Student: The starting design is a nanobody, posed against the bacterial CRISPR type III-B/RAMP module-associated protein Cmr5. How does it sit? Here are both chains, with residues counted straight along each.
Target, Cmr5: MTREQRRAKSTFERVSQHQGKEKTWRDQYGGMAHKIPVLVRQAGLAQTLAFVESRGKDPHRMLLADLAKTVELSKDALLKQSREAPLGEYLRLTREVLAVAQWYKRFAQSVLDVEAGAEE
Starting nanobody: QVQLQESGGGLVQPGGSLRLSCAASGSISGDSVMGWYRQAPGKQREPVAISLSEDFEGYAEPVKGRFTISRDNAQNKVYLQMNSLKPEDTAVYYCWLFIPRRNTESWGQGTQVTVSS

Backbone model:
Amino acid sequence: MTREQRRAKSTFERVSQHQGKEKTWRDQYGGMAHKIPVLVRQAGLAQTLAFVESRGKDPHRMLLADLAKTVELSKDALLKQSREAPLGEYLRLTREVLAVAQWYKRFAQSVLDVEAGAEE
Amino acid sequence: QVQLQESGGGLVQPGGSLRLSCAASGSISGDSVMGWYRQAPGKQREPVAISLSEDFEGYAEPVKGRFTISRDNAQNKVYLQMNSLKPEDTAVYYCWLFIPRRNTESWGQGTQVTVSS
Repeated sequence: MTREQRRAKSTFERVSQHQGKEKTWRDQYGGMAHKIPVLVRQAGLAQTLAFVESRGKDPHRMLLADLAKTVELSKDALLKQSREAPLGEYLRLTREVLAVAQWYKRFAQSVLDVEAGAEE
Repeated sequence: QVQLQESGGGLVQPGGSLRLSCAASGSISGDSVMGWYRQAPGKQREPVAISLSEDFEGYAEPVKGRFTISRDNAQNKVYLQMNSLKPEDTAVYYCWLFIPRRNTESWGQGTQVTVSS
């Protein structure tokens, strides 16, 4: 199984655990999942993760936890590395988070029925 | 542009089996993700299974051990073998295709599965 296949499988399974949530919860989780790839490209990994955490709602915290687990880190480790890693590690982590975040965006749409622009 | 067409739905008694097929109109690359989703009347669409390759798949919890997804990349098809069917499996089943390199998603028109005595 390739690395992308592992990411897709892990993301599908984690996002599917939320399919029974109420619409407001799903919109907050999925709406943020749609934004993370753009935010990382425009503002960088550290600022994006800090932004998502600062929103403070349970769906956003769950999205951070899910994303961290998919890149094989705890949420605290992901946040810490995004602030403190040497440049080479930071850039590698950024690419990995972007790749995983695209799967979260995709499955937010197909699994949770949340389109881009949903109120997060 | 890839068009998806489901077949194999129908009426079946509880405990019965059905096999769904989905044909894609274009070439399916090895990096394509195919899957099945379902929607019962008045309910939200929910995931059933995805196929990451001919050998790797993922399942939603309610169908694990009862449903098997498979794919044939040479024939551009994906299948869903549904065993031990229950009334709660009654839904329209949709074929789904995602091509990561093109960031494109396609849905089939759906096939009705009804599990009833």

Tutor: First, a caution: the poses and the verdicts here are all computed, and no assay stands behind them. In the model, the nanobody lies across helices of Cmr5. Its CDR2 covers the target's Met1, Gln5, Lys9 and Phe12. Its CDR3 covers the target's Trp103, Arg106 and Phe107, with Trp96, Phe98 and Pro100 packing there while Asn103 and Glu105 bond to Arg106. The framework helps too: Arg45 forms a salt bridge with the target's Asp113, and Pro47 packs on Phe12. This design is the first baseline.

Student: Take the CDR3 acid first. What does isoleucine in place of Glu105 do?

Tutor: This candidate is expected to be a much weaker binder, so the baseline stays. Glu105 has a salt bridge with the target's Arg106 and a hydrogen bond to Gln109. With Ile105 the model finds no placement it trusts, so there are no new contacts to read. A likely reason is that a greasy side chain suits this charged, polar spot poorly.

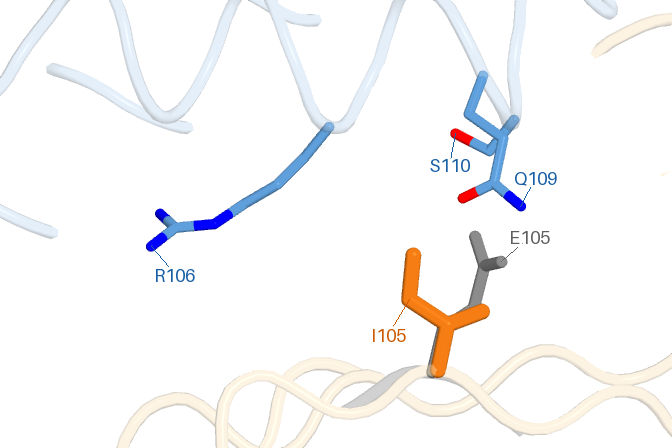
Isoleucine in place of Glu105, with the old side chain in gray, the new one in orange and the target's Arg106, Gln109 and Ser110 in blue. These views use one predicted model apiece and draw its polar contacts as dashes; only those that persist from model to model count as bonds in the text.

Student: Next, glutamine in place of Tyr59, at the end of CDR2?

Tutor: A large predicted loss; the baseline is unchanged. Tyr59 only grazes the target's Phe12, and the Gln59 version has no reliable pose. Contacts this slight don't explain so big a drop.

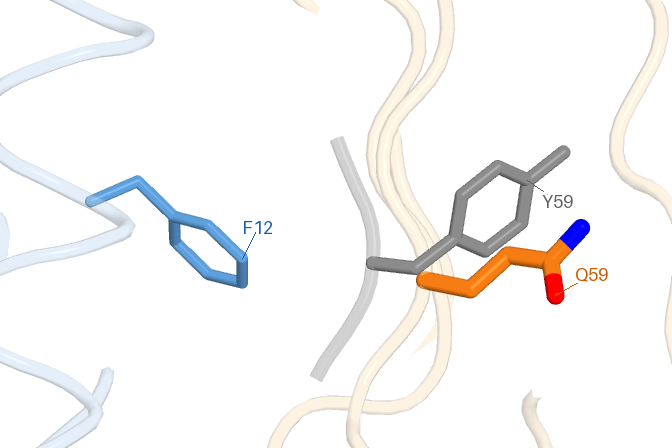
Glutamine in place of Tyr59, near the target's Phe12.

Student: And two neighbouring changes together: aspartate in place of Gly58 and glycine in place of Tyr59?

Tutor: The pair is predicted to diminish binding severely, and it is not kept. Gly58 sits lightly against the target's Lys9 and Phe12, and Tyr59 against Phe12. The model again fails to settle on a pose. Tyr59 is lost here too, but the two changes can't be separated.

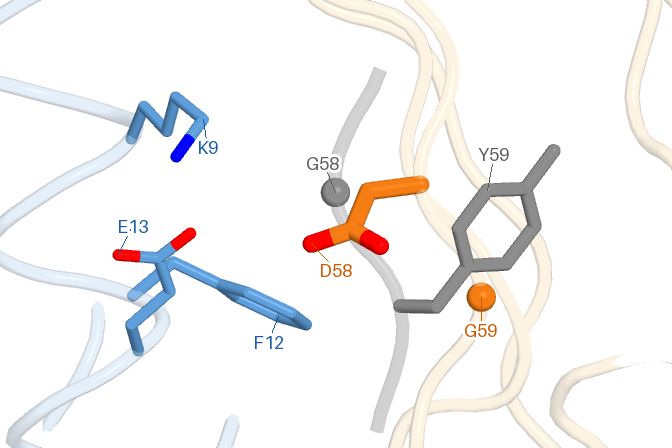
Aspartate in place of Gly58 and glycine in place of Tyr59, near the target's Lys9, Phe12 and Glu13.

Student: Back to CDR3. How about arginine in place of Pro100?

Tutor: It is expected to be a far stronger binder, and it becomes the baseline. Pro100 only packs on the target's Trp103. Arg100 keeps that contact and adds packing and a salt bridge with the target's Glu4. The new pairing of opposite charges probably accounts for much of the gain. Phe56 also picks up contacts with Gln5, Arg6 and Lys9.

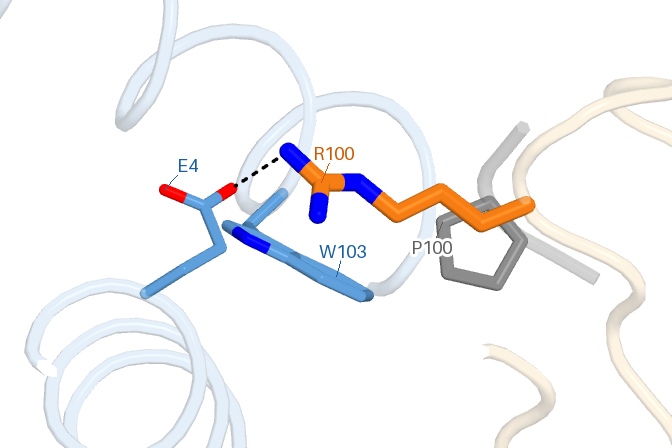
Arginine in place of Pro100, beside the target's Glu4 and Trp103.

Student: On that baseline, try leucine in place of Phe98 with serine in place of Glu105.

Tutor: Predicted to be neutral, so the baseline stays. Leu98 still packs on the target's Trp103 and Arg106. Ser105 has no steady contact, so the salt bridge to Arg106 is gone, and Trp96 no longer packs on that arginine. In return, Arg45 gains a backbone hydrogen bond to Gln19, and Leu52 reaches Ala8. These small gains may offset the losses.

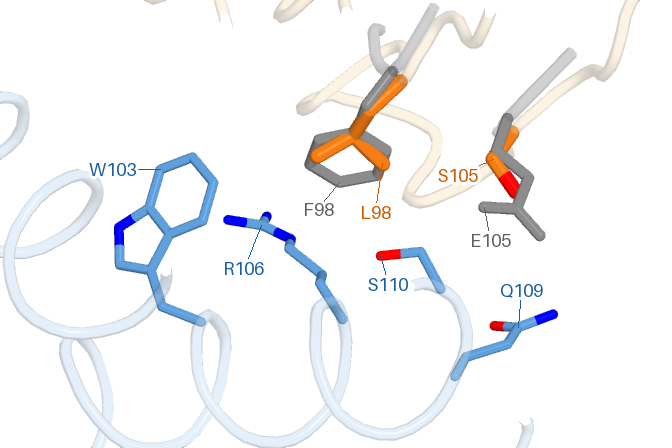
Leucine in place of Phe98 and serine in place of Glu105, near the target's Trp103, Arg106, Gln109 and Ser110.

Student: What about arginine in place of Tyr59, together with glycine in place of Arg100?

Tutor: Binding is predicted to fall sharply; the baseline holds. Glycine has no side chain to meet the target's Glu4 or pack on Trp103, which probably hurts. Tyr59 is replaced as well, however, and with no dependable pose the blame can't be divided.

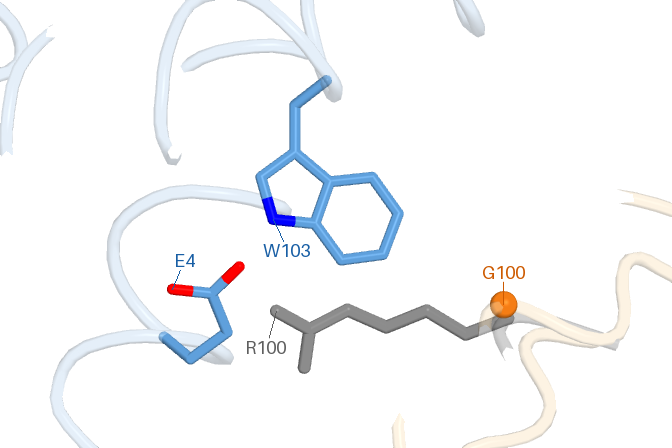
Glycine in place of Arg100, laid onto the earlier design's pose, with the target's Glu4 and Trp103.

Student: Then threonine in place of Glu57 in CDR2?

Tutor: This change is predicted to be deleterious, plainly though not drastically, and is dropped. Residue 57 bonds to the target's Lys9 through its backbone, and Thr57 keeps that bond. The listed contacts therefore don't explain the loss. Removing a negative charge near a lysine is one possibility.

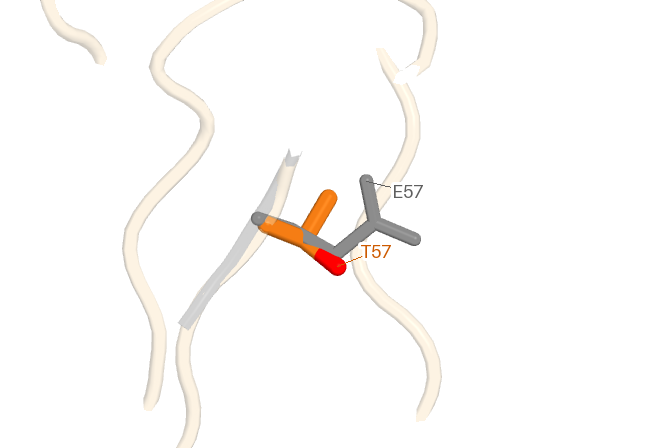
Threonine in place of Glu57, with no target residue close enough to be drawn.

Student: Does alanine in place of Gly58 matter?

Tutor: Hardly: it is predicted to leave binding about level, and the baseline stays. Ala58 packs more firmly on the target's Lys9 and Phe12, and Leu52 gains Ala8. Against that, Pro47 loses Ser16, Trp96 loses Phe107, and Leu52 loses its backbone bond to Gln5. Gains and losses seem to cancel.

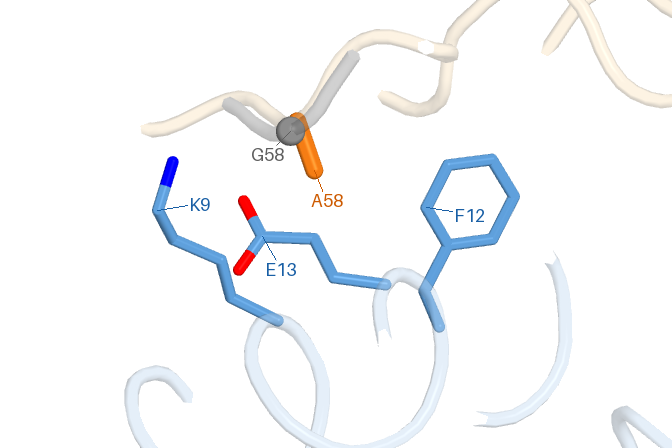
Alanine in place of Gly58, near the target's Lys9, Phe12 and Glu13.

Student: Phenylalanine in place of Ser53, also in CDR2?

Tutor: Expected to be a much weaker binder, so it is set aside. Ser53 just brushes the target's Gln5, and Phe53 does no better. Meanwhile Leu52 loses its backbone bond to Gln5, and Phe56 loses Lys9. A bulky, greasy ring that finds no partner is a plausible cause.

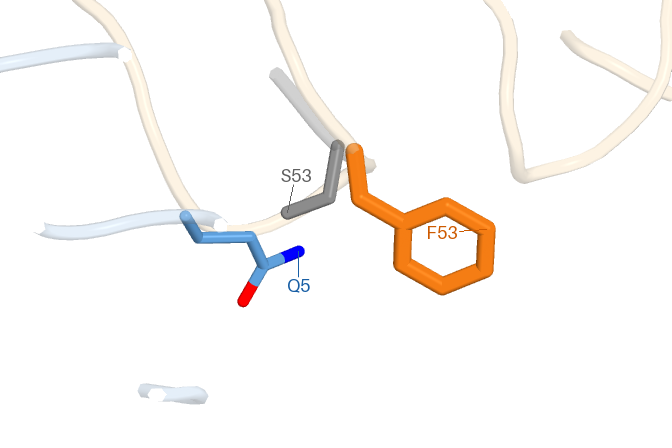
Phenylalanine in place of Ser53, near the target's Gln5.

Student: Now threonine in place of Ile50 with arginine in place of Ser53.

Tutor: A large predicted loss, and the baseline is kept. Ile50 packs on the target's Phe12, but this candidate is modelled in a different pose. There Thr50 contacts Gly88 and Arg53 forms a salt bridge with Glu72. Swapping a greasy residue for a polar one may weaken the hold on Phe12, though either change could be responsible.

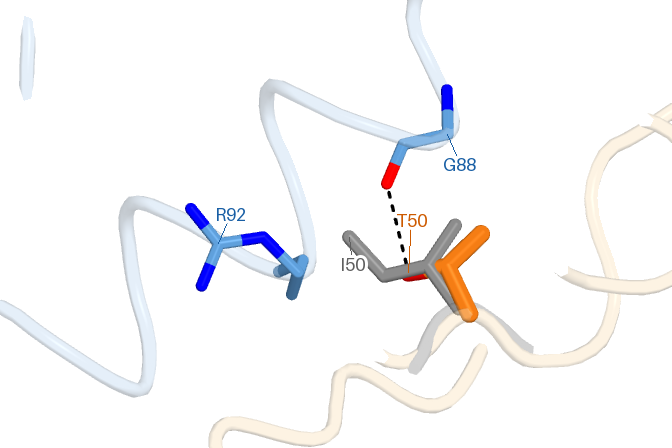
Threonine in place of Ile50, with the old binder laid onto the new pose, near the target's Gly88 and Arg92.

Student: Three at once in CDR2: valine in place of Ile50, glutamate in place of Phe56, serine in place of Gly58?

Tutor: The trio is predicted to diminish binding heavily, and the baseline remains. Phe56 packs on the target's Met1, Gln5, Arg6 and Lys9, while Ile50 packs on Phe12. Glutamate would give up greasy contact with Met1, a possible cost even with positive charges nearby. No trustworthy pose emerges, and the three effects can't be told apart.

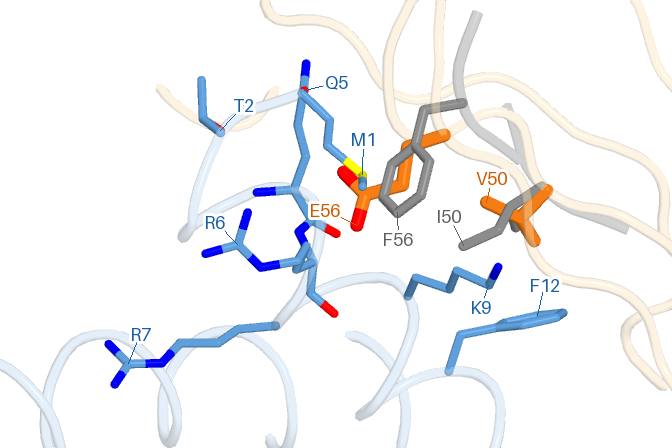
Valine in place of Ile50 and glutamate in place of Phe56, laid onto the earlier design's pose, with target residues including Met1, Gln5, Lys9 and Phe12.

Student: In CDR3, tyrosine in place of Phe98 and aspartate in place of Asn103?

Tutor: A predicted gain, and the pair joins the baseline. Tyr98 still packs on the target's Trp103 and Arg106. Asn103 has one hydrogen bond to Arg106; Asp103 has salt bridges with both Lys105 and Arg106, plus a backbone bond to Arg106. A negative charge facing two positive ones is the likeliest help, but the changes came together.

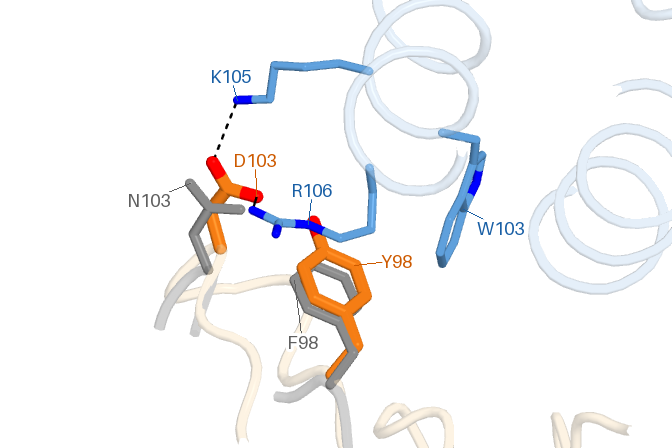
Tyrosine in place of Phe98 and aspartate in place of Asn103, near the target's Trp103, Lys105 and Arg106.

Student: With those aboard, isoleucine in place of Leu52 and valine in place of Phe56?

Tutor: Little difference is predicted, so the baseline doesn't move. Ile52 still packs on the target's Gln5, Ala8 and Lys9 but lacks the backbone bond to Gln5. The smaller Val56 keeps Met1, Gln5 and Lys9 and gives up Arg6. Most of the packing survives, which fits a level result.

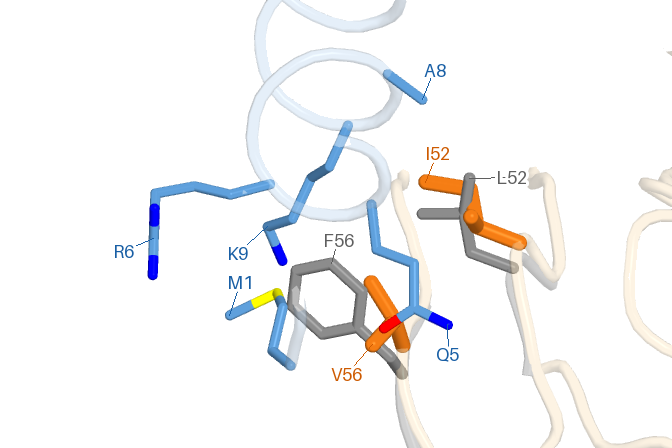
Isoleucine in place of Leu52 and valine in place of Phe56, near the target's Met1, Gln5, Arg6, Ala8 and Lys9.

Student: The same two, plus alanine in place of Gly58?

Tutor: This trio is predicted to be beneficial and becomes the baseline. Ala58 packs on the target's Phe12, Ile52 keeps its three partners, and Val56 now touches only Met1. Since the pair without Ala58 is level, the alanine seems to tip the balance here, perhaps through its small greasy contact. On an earlier baseline, alone, it was neutral, so its value may depend on its neighbours.

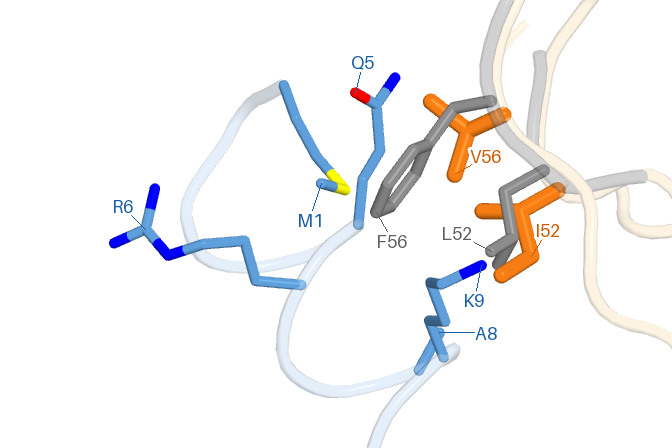
Isoleucine in place of Leu52 and valine in place of Phe56, near the target's Met1, Gln5, Arg6, Ala8 and Lys9, in the candidate that also carries Ala58.

Student: Would tryptophan in place of both Ile50 and Arg100 work?

Tutor: It is expected to be a far weaker binder, and the baseline stays. Ile50 packs on the target's Phe12 and Phe107. Arg100 has its salt bridge with Glu4, bonds to Ala99 and Gln102, and packing on Trp103. Tryptophan has no charge to offer Glu4, a probable cost, but the model gives no firm pose and the two changes are entangled.

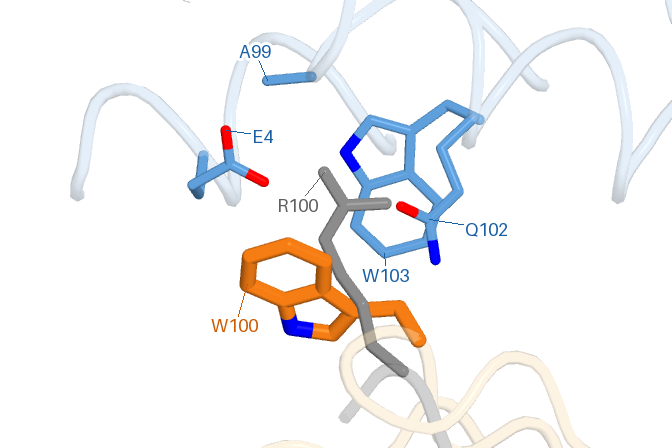
Tryptophan in place of Arg100, laid onto the earlier design's pose, with the target's Glu4, Ala99, Gln102 and Trp103.

Student: Asparagine in place of Tyr98 and lysine in place of Glu105?

Tutor: Another severe predicted loss, and neither is kept. Asn98 bonds to the target's Arg106 but no longer packs on Trp103. Lys105 finds a salt bridge with Glu115 but gives up the one with Arg106. Placing a positive charge near that arginine is a likely problem, as is losing the aromatic ring; their shares are unknown.

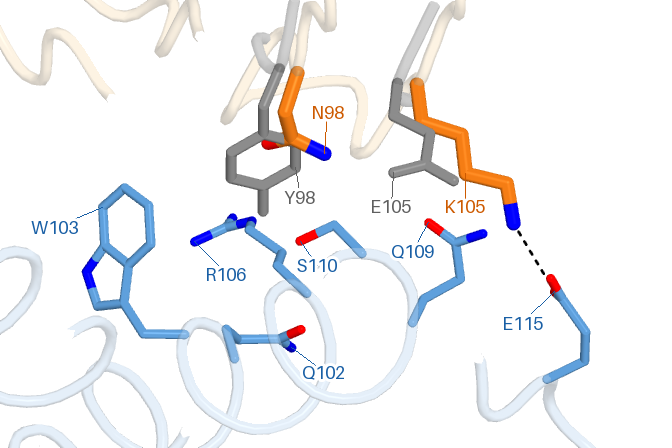
Asparagine in place of Tyr98 and lysine in place of Glu105, near target residues including Trp103, Arg106, Gln109 and Glu115.

Student: Leucine in place of Ile52, phenylalanine in place of Val56 and asparagine in place of Ala58?

Tutor: Predicted to be strongly deleterious, so the baseline stands. Leu52 loses the target's Gln5, Phe56 adds Lys9, and Asn58 still packs on Phe12. Backbone bonds from Glu57 to Lys9 and from Asp103 to Arg106 disappear. Leu52 and Phe56 served in earlier baselines, so polar Asn58 is a suspect, though no candidate isolates it.

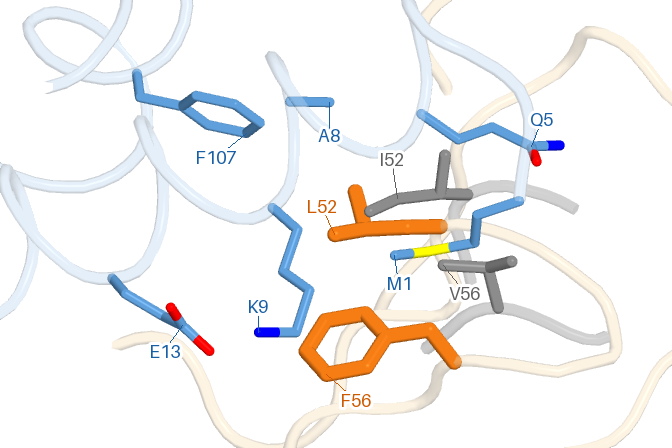
Leucine in place of Ile52 and phenylalanine in place of Val56, near target residues including Met1, Gln5, Ala8 and Lys9.

Student: And aspartate in place of Glu105?

Tutor: No real change is predicted, and the baseline is retained. Asp105 keeps the salt bridge with the target's Arg106 but loses its contacts with Gln109. Keeping the negative charge probably preserves most of what matters.

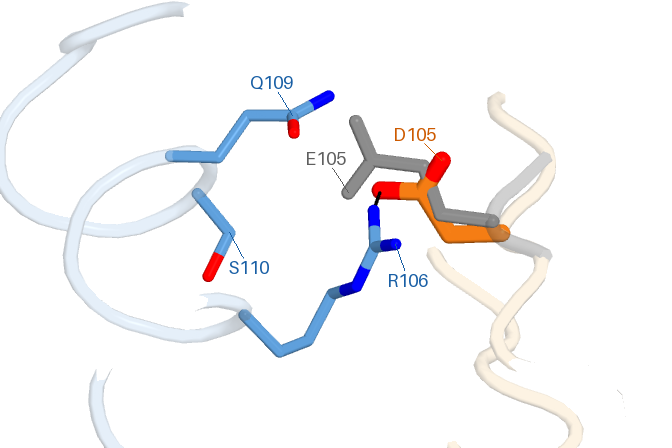
Aspartate in place of Glu105, near the target's Arg106, Gln109 and Ser110.

Student: Which design ends up best, and how does it differ from the start?

Tutor: It is the baseline carrying Ile52, Val56, Ala58, Tyr98, Arg100 and Asp103, and it is expected to be a far stronger binder than the starting design.
Best design: QVQLQESGGGLVQPGGSLRLSCAASGSISGDSVMGWYRQAPGKQREPVAISISEDVEAYAEPVKGRFTISRDNAQNKVYLQMNSLKPEDTAVYYCWLYIRRRDTESWGQGTQVTVSS

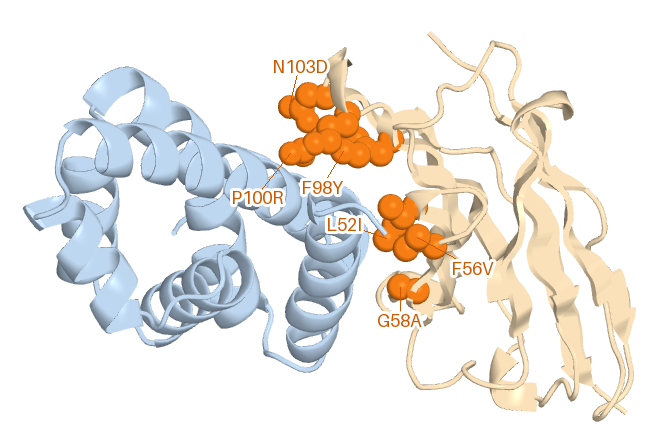
The whole complex of the best design, with the target in pale blue, the binder in pale orange and the side chains that differ from the start as orange spheres.

Student: So what does this target want from a binder?

Tutor: The predictions favor charges matched to the target's own. Position 100 wants a positive side chain for Glu4, the clearest single gain. Position 103 appears to suit a negative one facing Lys105 and Arg106, though that came with Tyr98. At 105 an acid works well, aspartate about as well as glutamate; serine is tolerated alongside Leu98, isoleucine is strongly disfavored, and lysine fares badly in a pair.

Position 98 should pack on Trp103: phenylalanine and tyrosine both serve, and leucine passes in a pair. In CDR2, keep greasy residues at 50, 52 and 56 against Phe12, Ala8 and Met1. Every candidate altering Ile50 falls sharply, but always with other changes. Position 58 favors something tiny, glycine or alanine. Keep Tyr59 and Glu57, even though their contacts don't show why, and avoid a bulky ring at 53.